# Editing a nanobody against a Magnetococcales anti-sigma-factor antagonist

The target was an anti-sigma-factor antagonist from Magnetococcales, possibly one domain of it.

Target sequence: MIDFSVNDSGDTGTLVLSGGVTIQHAVQLKETLLEGISVAKRLVVNLSDLEKADLTAVQLLCAAHRSLNDKGKSLDIEGNIADAWHSAVKDSGYTGCINTNDRSGLWTGEGN

Starting nanobody, numbered sequentially along the chain: QVKLEESGGGLVQAGGSLRLSCAASERSSSILRAAWFRQAPGAEREFVAVIRWVLGKPYYADSVKGRFTISRDNAKVTVYLQMNNLKREDTAVYFCAVTRRVSSSNFEGEPYYWGQGTQVTVSS

All structures and binding effects here were computed rather than measured, and could be mistaken.

## CDR3 and the target's N-terminal strand

The first step was S30->G/S103->T/S105->R. Binder S103 only brushed target M1, I2, D3 and Q28, and the other two serines had no stable contacts. Under this variant, interaction with the target was predicted to be favoured, and it became the template, the design on which further edits were made. T103 packed against target D3, R105 formed a salt bridge with target E31, and G30 grazed target V6 and V39. Threonine's extra methyl or the new charge pair may have helped.

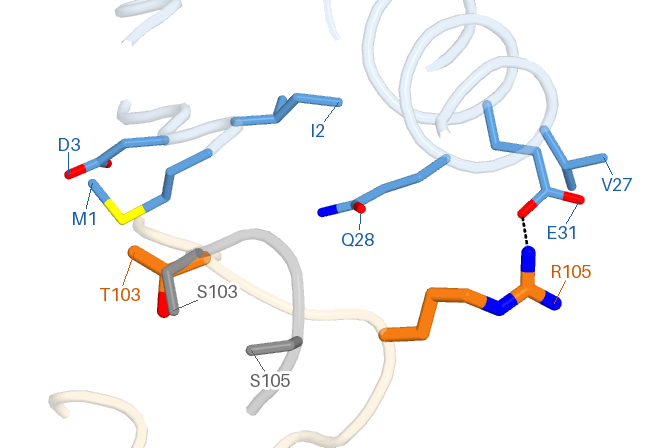
S103->T/S105->R near target D3 and E31, with old side chains gray, new ones orange and target residues blue. Each close-up shows one of several predicted models, with close polar atoms joined by dashes; a bond that most other predictions lack is treated as absent in the text.

Next came R101->H/P111->E. Binder R101 paired with target D3 and lay against S5, while P111 had no lasting contact. After these edits, the predicted affinity was higher, and both were kept. H101 hydrogen-bonded to target D3 and packed against D3 and S5, and binder S104 gained a hydrogen bond to the target I2 backbone. The compact ring may have suited this strand, though E111 could have contributed without touching it.

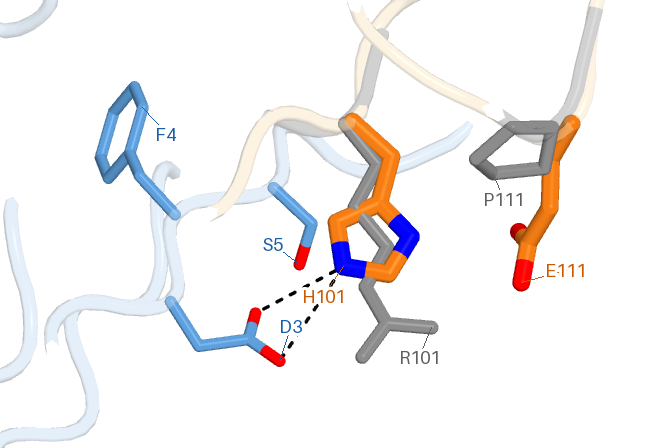
R101->H/P111->E with target D3, F4 and S5.

S104->H/R105->V replaced a serine that nestled against target I2 and hydrogen-bonded to its backbone, and an arginine now resting on target M1. With these edits adopted, the nanobody was predicted to bind more loosely, so the template stood. H104 only skimmed target I2 and Q28, and V105 skimmed Q28. Losing the backbone pairing was a likely cost.

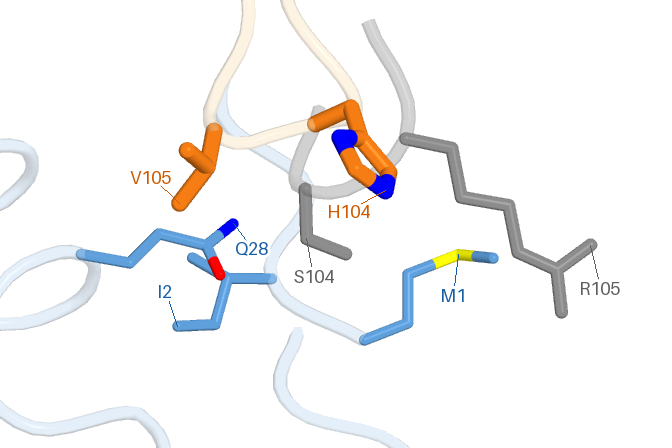
S104->H/R105->V with target M1, I2 and Q28.

In I31->L/T103->Y, the old isoleucine grazed target V39 and the threonine lay against target D3. Under this variant, the modelled interaction was disfavoured. Both replacements kept those contacts, but binder H101 stopped packing against D3, perhaps crowded by the tyrosine.

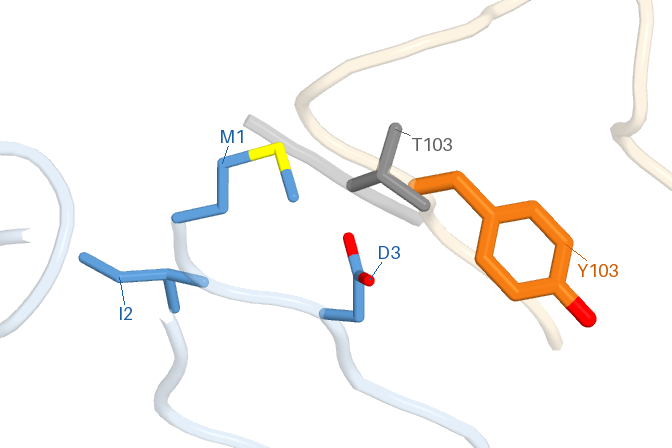
T103->Y with target M1, I2 and D3.

## The hydrophobic patch and the acidic helix

G30->S/L32->K changed CDR1, where G30 lightly touched target V6, G10 and V39, and L32 sat against target F4, V6 and V39. After this step, the computed affinity was much lower. No reliable pose emerged, so the new contacts were unknown. Placing a charge on a hydrophobic patch was a plausible penalty, though the lysine was not tested alone.

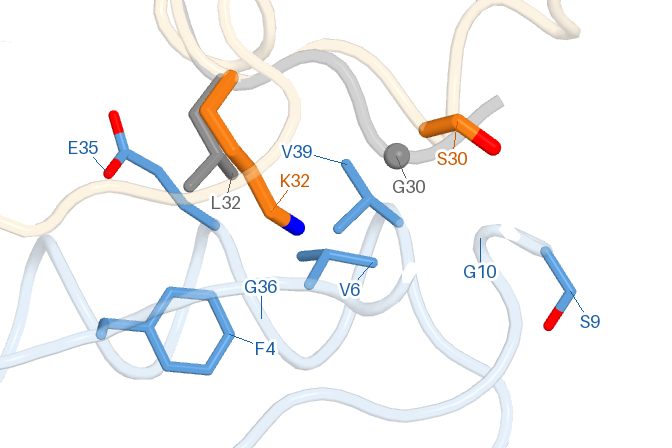
G30->S/L32->K laid onto the template's pose, near target F4, V6 and V39.

R33->Y/L55->N altered an arginine salt-bridged to target E35 and a leucine lying across target E31 and E35. Once these edits were made, predicted binding was far looser. Y33 hardly reached E35, and N55 held no contact. Binder V54 also left target S38, and binder K57 lost its bridge to E31. The helix seemed to need positive charge for its carboxylates, nonpolar cover for its glutamate stems, or both.

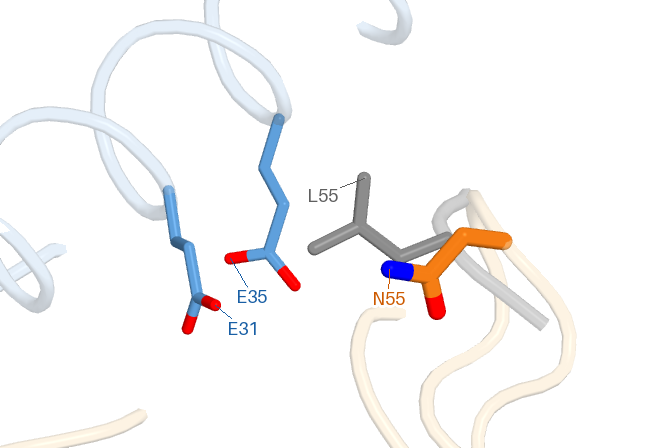
L55->N with target E31 and E35.

The next step was V54->S/V102->I/T103->W. Binder V54 leaned on target E35 and S38, V102 paired with the target F4 backbone, and T103 touched target D3. Under this variant, interaction was predicted to be strongly disfavoured. Without a dependable pose, lost helix packing and excess bulk along the strand were only guesses at the cause.

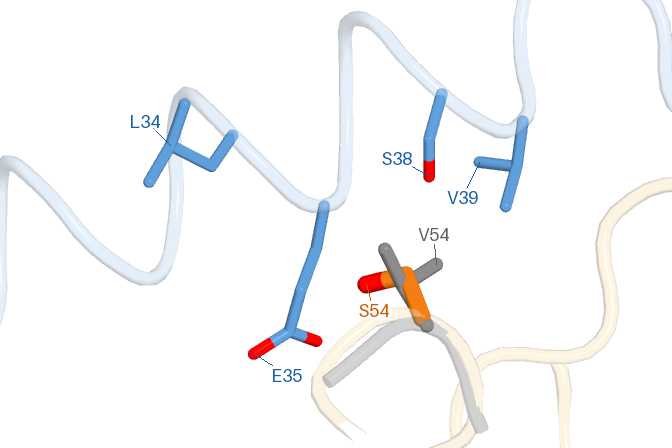
V54->S with target L34, E35, S38 and V39.

## The D8 loop, the strand and the helix

K57->H/R100->Y replaced a lysine bridged to target E31 and an arginine that packed against target V6 and D8 while pairing with the V6 backbone. After these edits, the expected affinity was higher, and this became the template. Y100 kept the backbone bond, H57 only brushed E31, and binder R52 lost its bridge to target E35. Meanwhile, binder R27 gained packing and a salt bridge with D8, plus a hydrogen bond to the V6 backbone. Removing one arginine may have let another settle beside the aspartate.

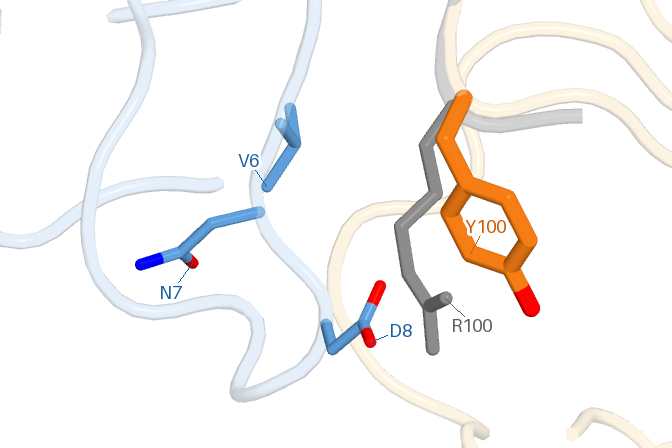
R100->Y with target V6, N7 and D8.

Y100->V/S104->Q changed the residues paired with the backbones of target V6 and I2. With both in place, the nanobody was modelled to bind far more loosely. It could not be positioned with confidence. Disturbing both ends of the paired strand may have undone it.

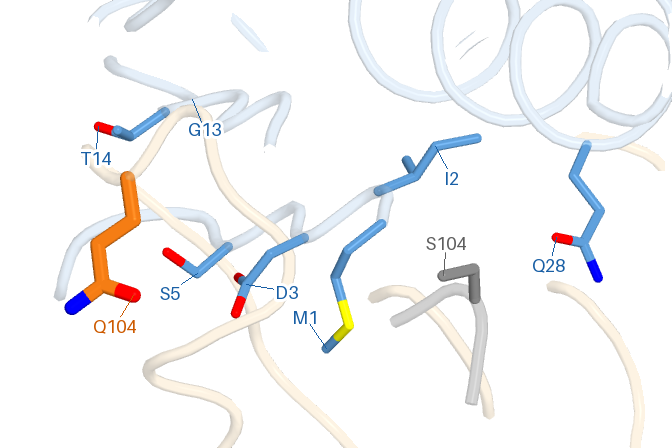
S104->Q laid onto the template's pose, near target M1, I2, D3 and Q28.

Before G30->D/L55->D/T103->S, binder G30 grazed target V6 and V39, L55 covered target E31 and E35, and T103 rested on target M1 and D3. Under this variant, the computed interaction was heavily disfavoured. D30 packed against V6, but D55 lost contact and S103 made only glancing ones. Binder V54 left target S38, and binder F107 left target Q28 and E31. The glutamates probably repelled an aspartate at position 55.

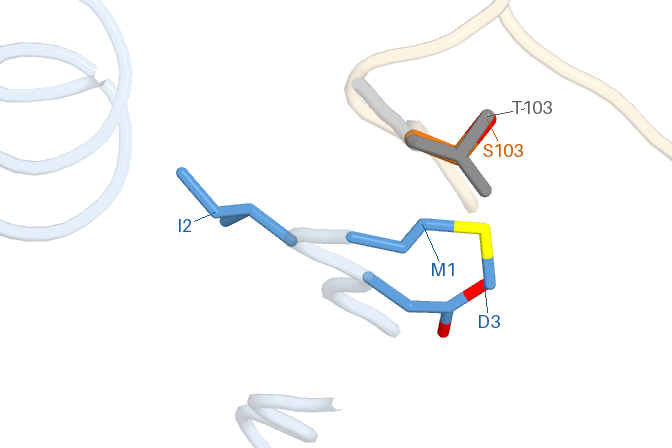
T103->S with target M1, I2 and D3.

S29->I/G30->F/L55->Y changed that same glycine and leucine, plus a serine hydrogen-bonded to the target S9 backbone. After this step, the predicted affinity was much lower. I29 merely grazed target D8, yet F30 packed against target V6, S9, G10 and V39 and paired with the D8 backbone. Y55 packed and hydrogen-bonded at target L34 and E35. Binder R27 lost its hold on V6 and D8, so the added aromatic contact perhaps could not repay the lost polar bonds.

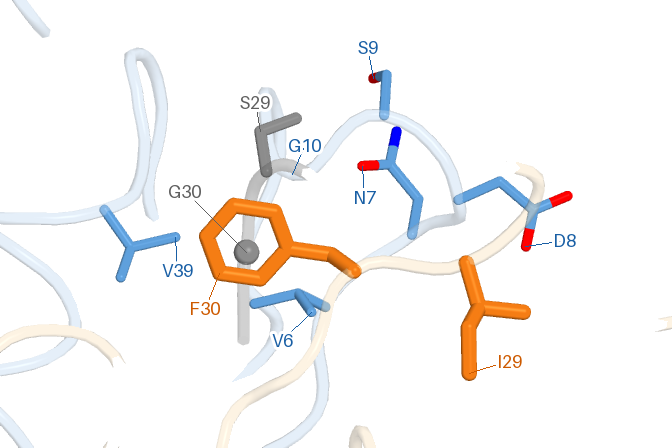
S29->I/G30->F with target V6, D8, S9, G10 and V39.

## Along the paired strand

Y100->R/H101->Q/S104->T edited the binder residues facing target V6, D3 and S5, and I2, respectively. Once these edits were adopted, modelled binding was far looser. R100 and T104 kept their backbone pairing, and T104 added a hydrogen bond to target Q28, but Q101 lost D3. Binder R27 lost its bonds to target V6 and D8, consistent with competition between the two arginines.

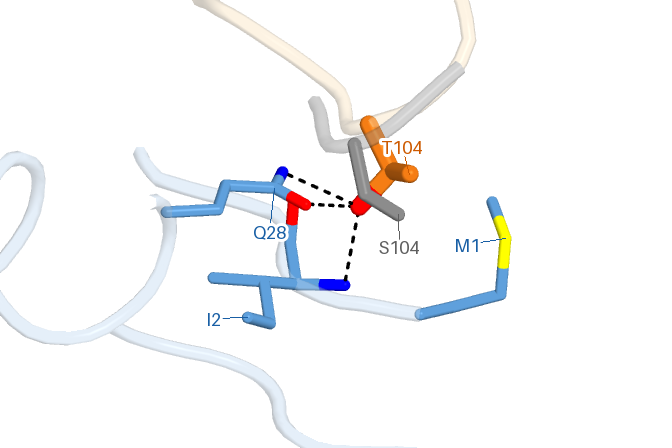
S104->T with target M1, I2 and Q28.

Y100->H/T103->K/S104->F again changed the partners of target V6 and I2, along with the threonine on target M1 and D3. Under this variant, interaction was expected to be strongly disfavoured. Backbone pairing survived, K103 touched D3 without a salt bridge, and F104 spread over target M1, I2, H25 and Q28. The serine's extra hydrogen bond disappeared, as did binder R27's bond to V6. Binder F107 left the helix, possibly displaced by the new phenyl ring.

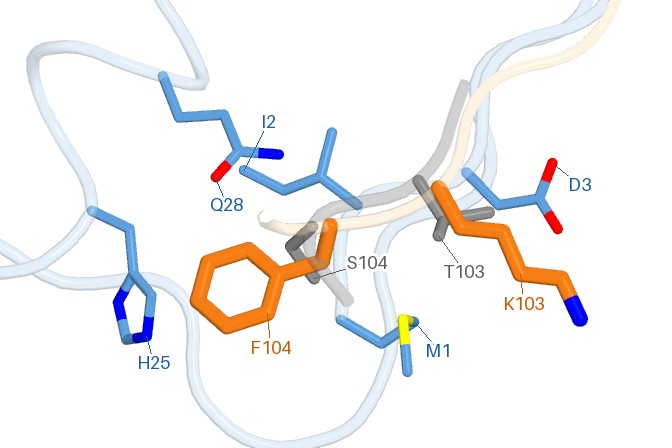
T103->K/S104->F with target M1, I2, D3, H25 and Q28.

R27->Y/L55->H/S104->Q involved the bridge to target D8, the cover over target E31 and E35, and the bonds to target I2. After these edits, the computed affinity was much lower. Y27 kept only packing against D8, and H55 just skimmed target L34 and E35. Q104 retained the serine's contacts, making the other two edits likelier causes.

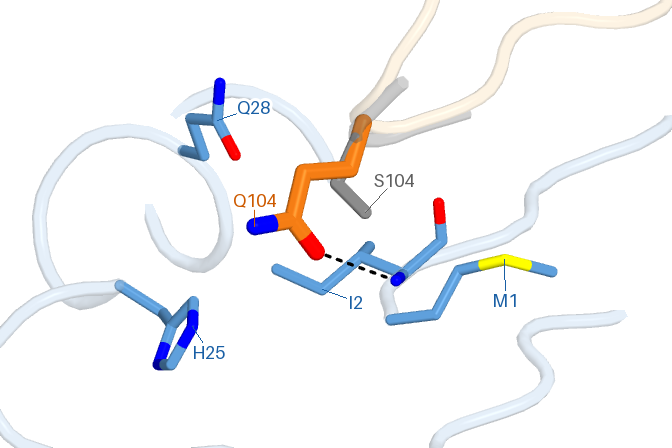
S104->Q with target M1, I2, H25 and Q28.

S29->T/H101->N replaced residues hydrogen-bonded to the target S9 backbone and to target D3, respectively. With this pair adopted, the nanobody was predicted to bind more loosely. Both bonds vanished, leaving T29 brushing target S9 and G10 and N101 brushing target F4 and S5. Polarity alone was apparently insufficient without matching shape and reach.

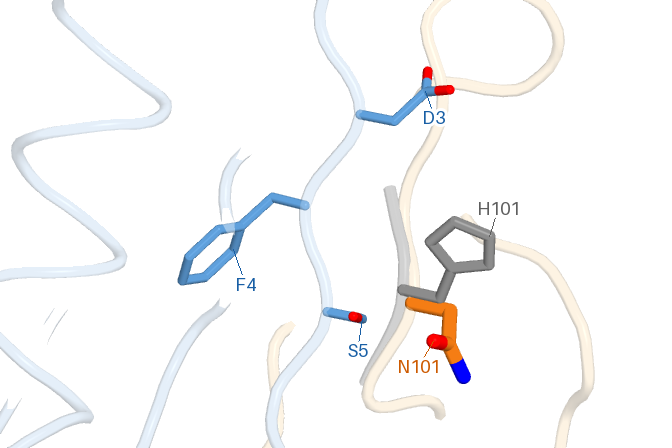
H101->N with target D3, F4 and S5.

## CDR1 and the neighbouring loops

S28->A/P58->T changed two binder residues with no persistent target contact. Under this variant, the predicted interaction was essentially unaffected, and the template was retained. Neither new residue engaged the target, which probably explained the tolerance.

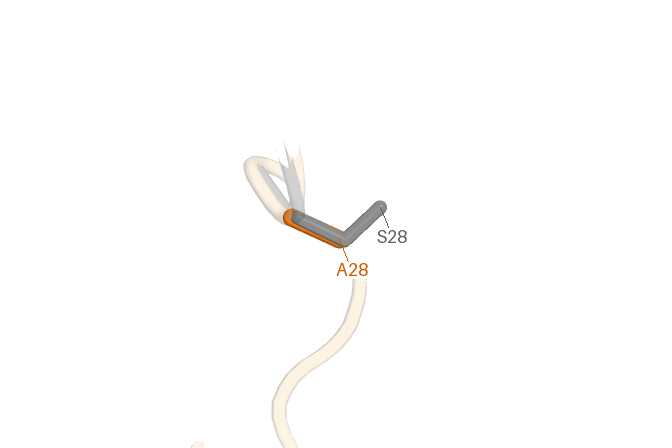
S28->A, with no target residue close enough to draw.

In R33->G/V102->I, the old arginine bridged to target E35 and the valine paired with the target F4 backbone. After these edits, the modelled affinity was lower. G33 made no contact, while I102 kept its pairing. Binder R52 switched its bridge from target E31 to E35, and binder S104 lost its backbone pairing with target I2. The rearrangement may have only partly covered for the missing charge.

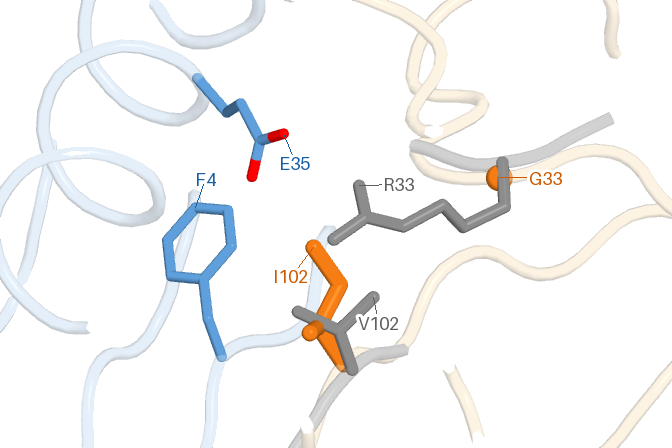
R33->G/V102->I with target F4 and E35.

## What the predictions favoured

The best design carried S30->G/K57->H/R100->Y/R101->H/S103->T/S105->R/P111->E and was predicted to bind far better than the start.

Final sequence: QVKLEESGGGLVQAGGSLRLSCAASERSSGILRAAWFRQAPGAEREFVAVIRWVLGHPYYADSVKGRFTISRDNAKVTVYLQMNNLKREDTAVYFCAVTYHVTSRNFEGEEYYWGQGTQVTVSS

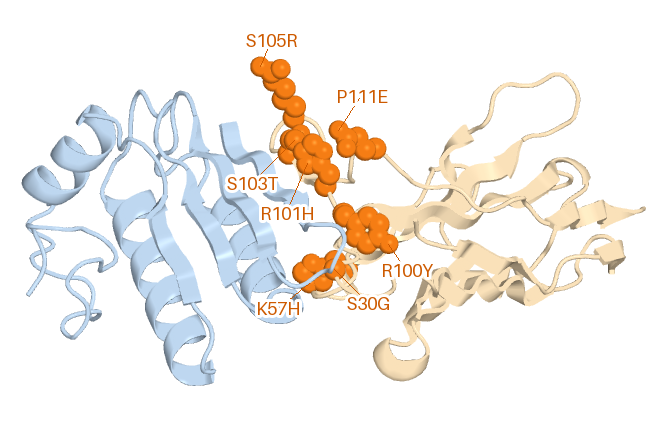
The whole final complex, with the target pale blue, the binder pale orange and side chains differing from the start as orange spheres.

Since edits always came in groups, preferences at single positions remained inferences. The predictions favoured CDR3 running along the target's strand, with binder Y100, V102 and S104 pairing with the backbones of target V6, F4 and I2. Histidine at 101 and a compact threonine at 103 suited target D3, and a small serine suited position 104.

Around that strand, they favoured binder R27 and S29 for polar bonds to the target's D8 loop, and hydrophobic L32 against target F4 and V6. The acidic helix was best matched by positive binder R33 and R52, with nonpolar V54, L55 and F107 alongside.

The changes to avoid, on these predictions, were charge at binder position 32, polar or acidic residues at 55, large aromatics at 103 or 104, and extra packing bought at the expense of existing hydrogen bonds and salt bridges.